Interviewer: A phenylalanine sits on a helix of our target, D,D-heptose 1,7-bisphosphate phosphatase, amid charged side chains and loops. We have a 65-residue minibinder for that site.

The target sequence is: MKKRYKTIFLDRDGTLNFDPGYISNVKNFKFYNFTFDALKLFNSAGSNFCIITNQSGIARGIIKPNELDQINDFIKNSFKKNKLNLLDIYYCPDHPDNPSKFRKPNTGMFEMAIKDHGFEIKSSLMIGDNFCDIIAGNRLGIDTMLVLTGKGKEVNNSKKIKPTFVAKNILVGAKSVLGIK

The starting binder is: GLDPDQEVNEKYAGPIADLLEKMYKVGEKLTDEELVAFMELLDASSEEDFEKQKEKIEKILKDVN

Here is the predicted structure of the unmutated complex.
Amino acid sequence: MKKRYKTIFLDRDGTLNFDPGYISNVKNFKFYNFTFDALKLFNSAGSNFCIITNQSGIARGIIKPNELDQINDFIKNSFKKNKLNLLDIYYCPDHPDNPSKFRKPNTGMFEMAIKDHGFEIKSSLMIGDNFCDIIAGNRLGIDTMLVLTGKGKEVNNSKKIKPTFVAKNILVGAKSVLGIK
Amino acid sequence: GLDPDQEVNEKYAGPIADLLEKMYKVGEKLTDEELVAFMELLDASSEEDFEKQKEKIEKILKDVN
């Protein structure tokens, strides 16, 4: 079954990059070796990208805002080098004990991205590894993919949430969505 | 050195696994916010954070039963 999305919303940690916990130093930010292969497949099918990430390390005092800026610049440059259209990076600095409307599973970051970039919600996919990603996508009424990297195996074992797709990792997921062997 | 959440996760690996197993058993009864709260055990950055989150989760489990 083949499906195309104009916009791919992407979680960061555990989806695009190894999730060792709180990442403050850009030198510790490491994309999976399959990340850009996956994104290139989606791009060839006409997709643009938007990153939507919870970053409670800021409110917890573990990550400085300028450190996150350096990571975001590295990500933007990496997409540019691969000729991928990254529309924006949205992050929420909230502590989980005091969440705003922007902290996933709330949909505020997605709504801001839609307003800022004017794309159709019907043609969007949210890819993530955690409950908050899949719940946020479900609340928006968009298709979702649970990847089994990061925290995804624990999420999948719960059997509570209903993602549109489940995949070992984002590359396997991209191939499955696009009908590629 | 490990990051603070790695040290907590290693020290409390057994209790964390036990609580996640309970989540798997009752997950269909949990709200969205309660499911997210279980996963936040992995984000605890100190022993104090862990115990606070653990107490929250134990209250959730009590209310489900």
């Amino acid at each position: 079954m083949k499906k195309r999305y104009k916009t791919i919303f992407l979680d960061r940690d555990g989806t695009l990059n190894f999730d060792p916990g709180y990442i403050s130093n850009v030198k510790n930010f490491k994309f999976y070796n399959f990340t850009f292969d996956a994104l290139k497949l989606f791009n060839s099918a006409g997709s643009n990208f938007c990153i939507i990430t919870n970053q409670s390390g800021i409110a917890r005092g573990i990550i400085k805002p300028n450190e996150l800026d350096q990571i975001n610049d590295f990500i933007k440059n990496s997409f540019k080098k691969n000729k991928l259209n990254l529309l924006d990076i949205y992050y929420c600095p909230d502590h989980p004990d005091n969440p705003s409307k922007f902290r996933k599973p709330n949909t505020g970051m997605f709504e801001m991205a839609i307003k800022d970039h004017g794309f159709e919600i019907k043609s969007s996919l949210m890819i993530g590894d955690n409950f908050c990603d899949i719940i946020a996508g479900n609340r928006l009424g968009i298709d979702t993919m649970l990847v089994l990297t990061g925290k995804g195996k624990e999420v999948n074992n719960s059997k509570k949430i209903k993602p549109t797709f489940v995949a070992k990792n984002i590359l396997v997921g991209a191939k499955s969505v696009l009908g590629i062997k | 050195g490990l990051d603070p959440d790695q040290e907590v996760n290693e020290k409390y690996a057994g209790p964390i696994a036990d609580l996640l197993e309970k989540m798997y058993k009752v997950g269909e009864k949990l709200t969205d916010e309660e499911l997210v709260a279980f996963m936040e055990l992995l984000d605890a950055s100190s022993e104090e954070d862990f115990e606070k989150q653990k107490e929250k989760i134990e209250k959730i489990l009590k209310d489900v039963n």

Designer: However plausible they sound, all the structures and binding effects here are computed predictions, not measurements.

Interviewer: Each mutant is compared with the incumbent, the best design so far. Take aspartate 3 to serine, in a binder loop that grazes the target's Pro20 and Tyr22. Is it a tighter or a looser binder?

Designer: Tighter, as predicted by the modelling, and it becomes the incumbent. Ser3 hydrogen-bonds to the backbone of Pro20, and binder Asp5 gains contact with target Gly21. The small hydroxyl probably suits this backbone better than a carboxylate does.

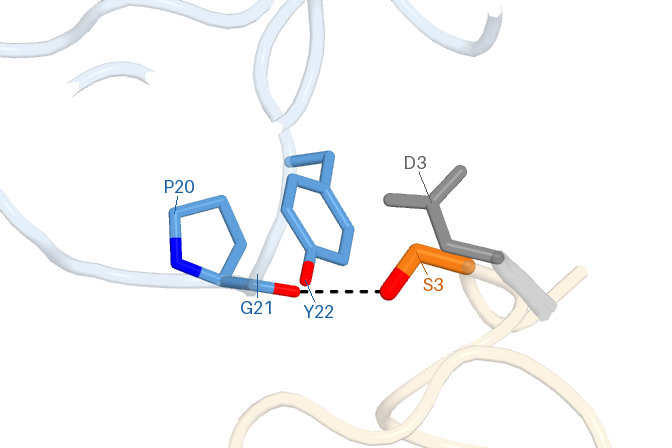
Aspartate 3 (gray) to serine (orange), with target Pro20, Gly21 and Tyr22 in blue. Only one of the repeated predictions is pictured each time, with dashes for its possible hydrogen bonds; the text follows the consensus of the predictions, so the two can differ.

Interviewer: Glutamate 33 to histidine changes a helix 2 residue that forms a salt bridge with target Arg139. If built, would it beat the incumbent?

Designer: Probably not; it is expected to fall short. His33 finds no lasting contact, presumably because a mostly neutral ring cannot replace the acid's attraction to arginine.

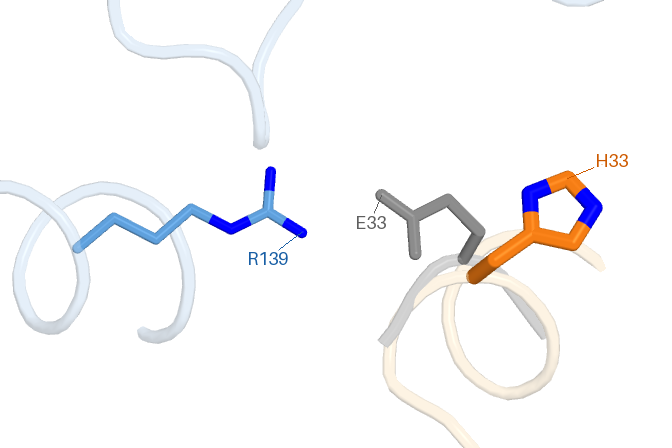
Glutamate 33 to histidine, with target Arg139.

Interviewer: In helix 3, the binder's Lys52 pairs with target Asp97. Does lysine 52 to glutamate leave binding intact?

Designer: No, it impairs predicted binding. The new acid lies close to Asp97, so repulsion likely replaces attraction. Binder Tyr24 also loses contact with target Ser158.

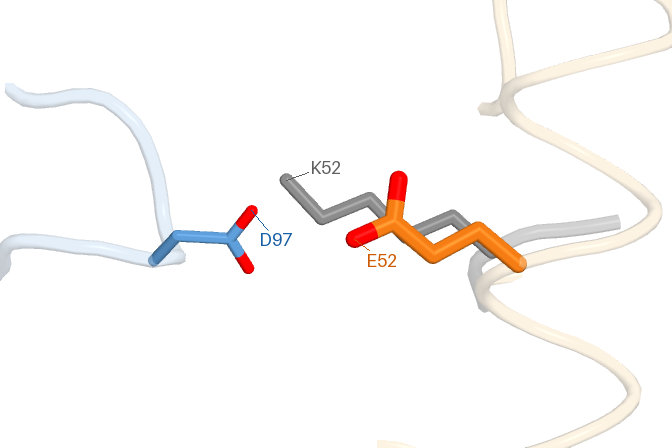
Lysine 52 to glutamate, with target Asp97.

Interviewer: Asp32, on binder helix 2, rests against target Ile135 and bridges to Arg139. How would you characterise aspartate 32 to leucine?

Designer: Greatly impaired binding, in the prediction. The mutant cannot be placed reliably on the target, so its contacts are unknown. My inference is that leucine's hydrophobic surface cannot make up for the lost charge pair.

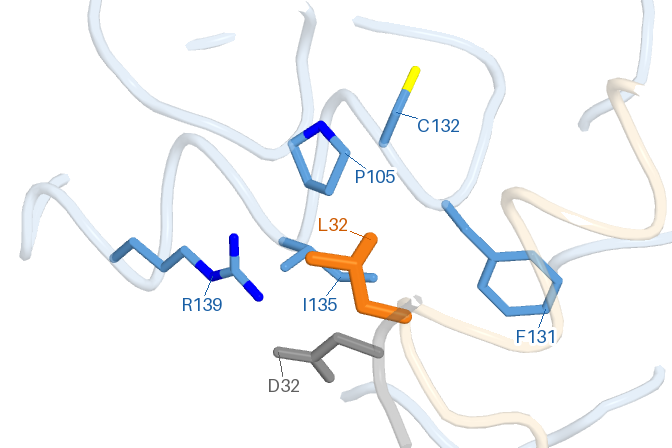
Aspartate 32 to leucine, overlaid on the incumbent's pose, with target Phe131, Ile135 and Arg139.

Interviewer: Gly27, on binder helix 1, only brushes target Lys160. Does glycine 27 to glutamate weaken the interaction?

Designer: No, the modelled interaction tightens, and the mutation is kept. Glu27 lies against target Ser158 and Lys160, hydrogen-bonding to Ser158 and the backbone of Lys159 and Lys160. It probably anchors that loop, as glycine cannot. Binder Leu20 and Tyr24 also gain contacts with target Glu154, while binder Leu35 trades Lys160 for target Ile161.

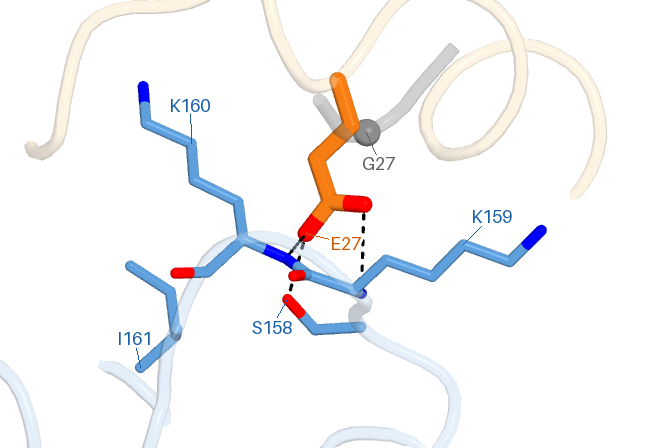
Glycine 27 to glutamate, with target Ser158, Lys159, Lys160 and Ile161.

Interviewer: Its neighbour Glu28 skims the target's Lys159 and Lys160. Does glutamate 28 to aspartate bind more tightly or more loosely?

Designer: More loosely, by prediction. Asp28 holds no steady contact, and binder Leu35 leaves target Ile161. Shorter reach may matter, but such slight initial contacts explain little.

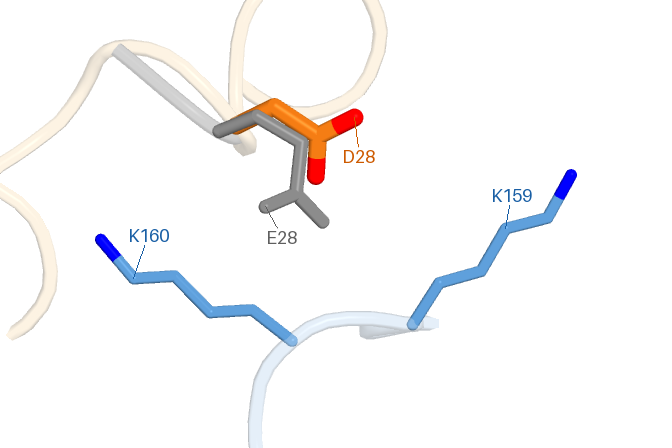
Glutamate 28 to aspartate, with target Lys159 and Lys160.

Interviewer: Suppose glutamate 28 to proline were built, beside those same lysines. Would it outdo the incumbent?

Designer: Probably not; they are predicted to be about even, so Glu28 stays. Pro28 just grazes Lys160. Binder Leu35 again leaves target Ile161, and binder Val36 leaves the target's phenylalanine, Phe131. The contacts do not explain why proline is tolerated when aspartate is not.

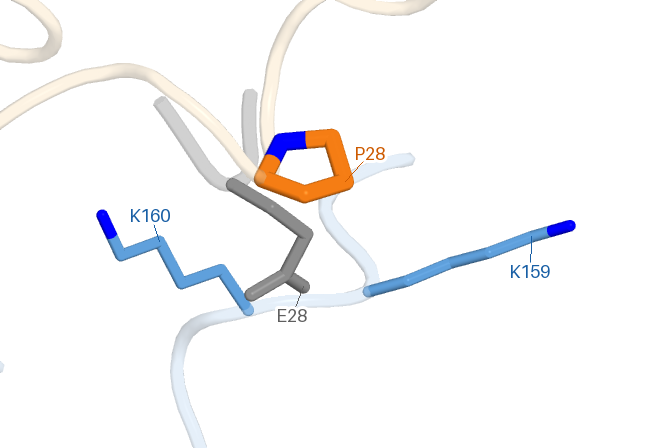
Glutamate 28 to proline, with target Lys159 and Lys160.

Interviewer: Leu42, on binder helix 2, leans on target Lys151. Does binding survive leucine 42 to phenylalanine?

Designer: Yes, computed binding is essentially untouched, and the incumbent stands. The ring also meets Lys151, apparently serving as leucine does, although binder Asp43 loses its salt bridge to that lysine and binder Leu35 loses target Ile161.

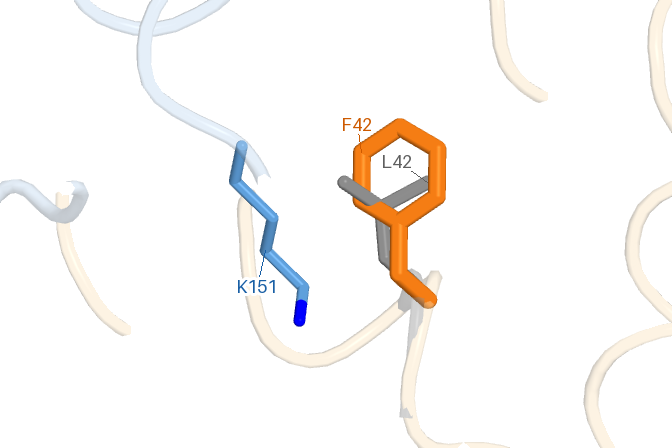
Leucine 42 to phenylalanine, with target Lys151.

Interviewer: On the same helix, Glu40 touches target Pro96 and pairs with Arg103. Characterise the outcome of glutamate 40 to aspartate.

Designer: Predicted binding is about unchanged, and Glu40 stays. Asp40 keeps both contacts, though binder Val36 loses target Phe131. Charge seems to matter more than length here.

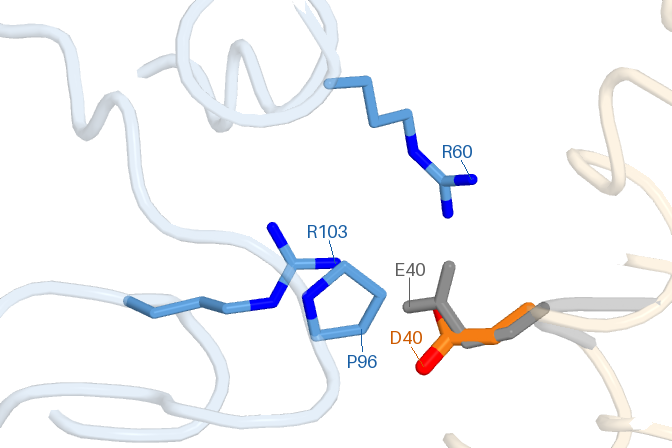
Glutamate 40 to aspartate, with target Arg60, Pro96 and Arg103.

Interviewer: Tyr24, on binder helix 1, lies against the target's Phe131, Glu154, Asn157 and Ser158, hydrogen-bonding to Glu154's side chain and backbone. Does tyrosine 24 to glutamine weaken the interaction?

Designer: Yes, the model has it weakening. Gln24 is left with only a glancing contact to Asn157. Glutamine can form hydrogen bonds, but likely lacks the reach and broad surface of the ring.

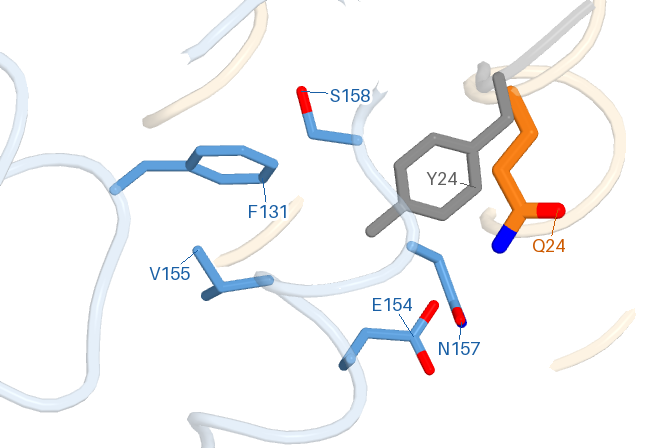
Tyrosine 24 to glutamine, with target Phe131, Glu154, Asn157 and Ser158.

Interviewer: Earlier in that helix, Gln6 rests on target Pro20. Is the glutamine 6 to asparagine mutant tighter or looser?

Designer: Neither; predicted affinity roughly matches the incumbent's, so Gln6 remains. The shorter amide makes no stable contact, suggesting that this touch on Pro20 contributes little.

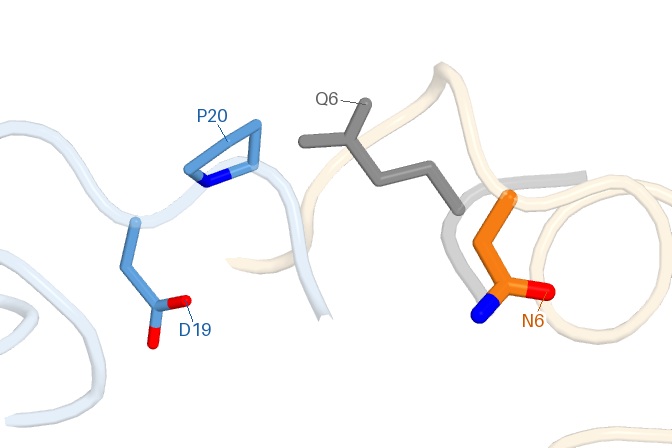
Glutamine 6 to asparagine, with target Asp19 and Pro20.

Interviewer: Beside it, binder Asp5 sits against target Gly21 and Tyr22. Would aspartate 5 to valine, once built, beat the incumbent?

Designer: Most likely, yes, according to the prediction, and it is carried forward. Val5 meets the same residues, where a nonpolar group probably costs less to shield from water than a charge. Binder Ser3, Met39 and Ser45 gain packing against target Pro20, Val155 and Tyr22 respectively, while binder Asp49 loses its salt bridge to target Arg60.

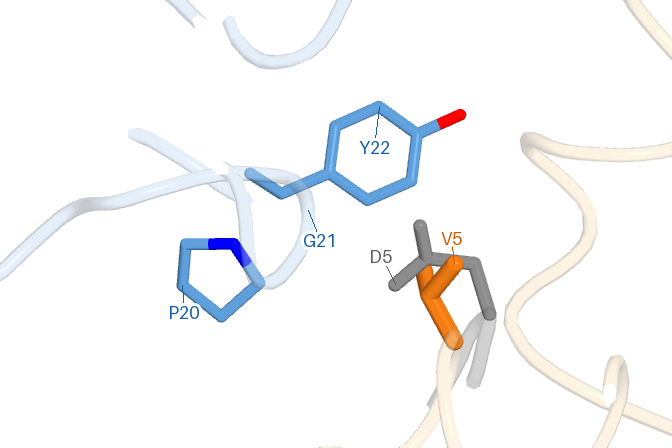
Aspartate 5 to valine, with target Pro20, Gly21 and Tyr22.

Interviewer: Val36, on binder helix 2, nestles among target Pro105, Phe131 and Cys132. Does valine 36 to lysine leave binding intact?

Designer: No, it is predicted to impair binding severely. No trustworthy arrangement of the complex emerges, so I can only infer that a long, charged side chain fits this nonpolar patch poorly.

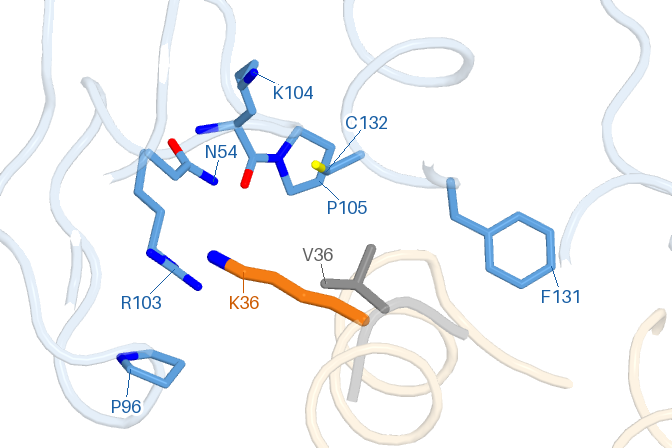
Valine 36 to lysine, overlaid on the incumbent's pose, with target Pro105, Phe131 and Cys132.

Interviewer: Return to binder Leu42, against target Lys151. How would you describe leucine 42 to tyrosine?

Designer: Essentially unchanged binding in the model, so leucine stays. Tyrosine rests on Lys151, as phenylalanine does. Each of these bulky side chains seems adequate for meeting the lysine's hydrocarbon stem.

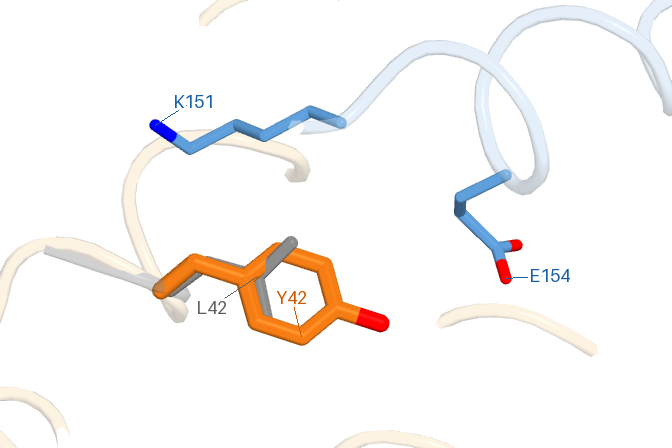
Leucine 42 to tyrosine, with target Lys151 and Glu154.

Interviewer: Leu20, on binder helix 1, contacts target Glu154. Does leucine 20 to phenylalanine weaken the interaction?

Designer: No, the computed interaction is essentially unaffected, and the incumbent holds. Phe20 keeps that contact, and binder Met39 picks up target Asn130. The extra bulk appears to add little.

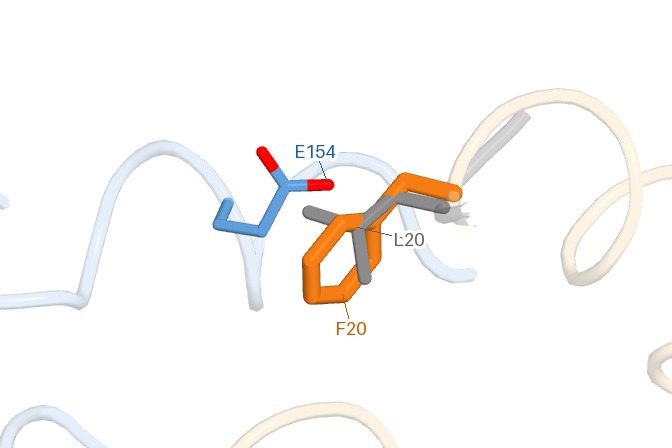
Leucine 20 to phenylalanine, with target Glu154.

Interviewer: Binder Glu27 hydrogen-bonds along the target loop from Ser158 to Lys160. Is glutamate 27 to proline tighter or looser than the incumbent?

Designer: Looser, the prediction says. Pro27 scarcely reaches Lys160, binder Leu35 shifts from target Ile161 back to Lys160, and binder Lys52 regains a lapsed bridge to target Asp97. Like glycine, proline cannot supply glutamate's hydrogen bonds, which is the likely cost; it may also strain the helix.

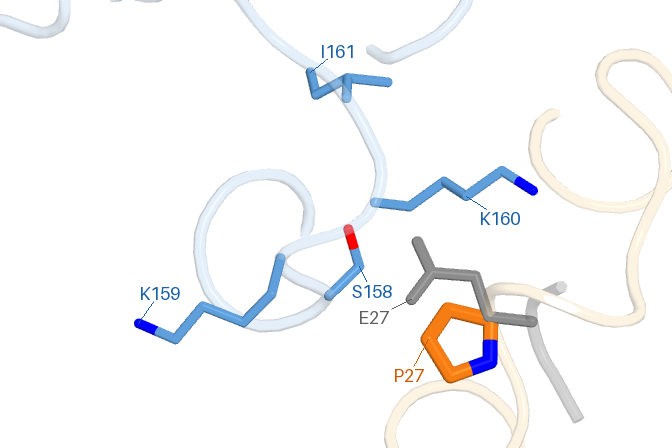
Glutamate 27 to proline, with target Ser158, Lys159, Lys160 and Ile161.

Interviewer: Which design ranks highest overall?

Designer: The one combining aspartate 3 to serine, glycine 27 to glutamate and aspartate 5 to valine. It is predicted to bind far better than the start, with a confidently modelled interface.

Its sequence is: GLSPVQEVNEKYAGPIADLLEKMYKVEEKLTDEELVAFMELLDASSEEDFEKQKEKIEKILKDVN

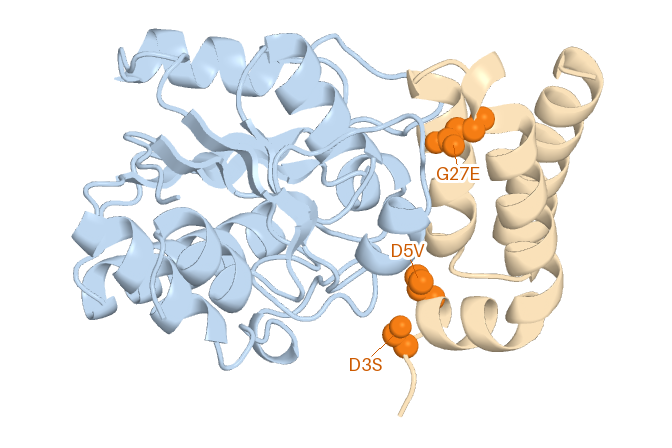
The whole final complex, with the target pale blue, the binder pale orange and side chains that differ from the start as orange spheres.

Interviewer: What does this target want from a binder?

Designer: The predictions favor a nonpolar centre bordered by matched charges. Binder Met23, Leu35, Val36 and Met39 gather around target Phe131; only Val36 is varied here, and its compact hydrophobic side chain is much preferred to lysine. Acids at binder positions 32 and 33 suit target Arg139, and either acid at 40 serves target Arg103.

At the edges, they favor tyrosine at binder position 24 for packing and hydrogen bonds, glutamate at 27 for the target's Ser158 to Lys160 loop, a small hydroxyl at 3 for the target's Pro20 backbone, and valine at 5 against target Gly21 and Tyr22. Binder positions 20 and 42 accept leucine or an aromatic ring, and 6 accepts a shorter amide.

They argue most strongly against putting lysine at 36 or replacing the acid at 32 with leucine. They also disfavor losing the acid at 33, facing target Asp97 with another acid, placing aspartate at 28, and giving up the side chains at 24 and 27 that reach across to hydrogen-bond with the target.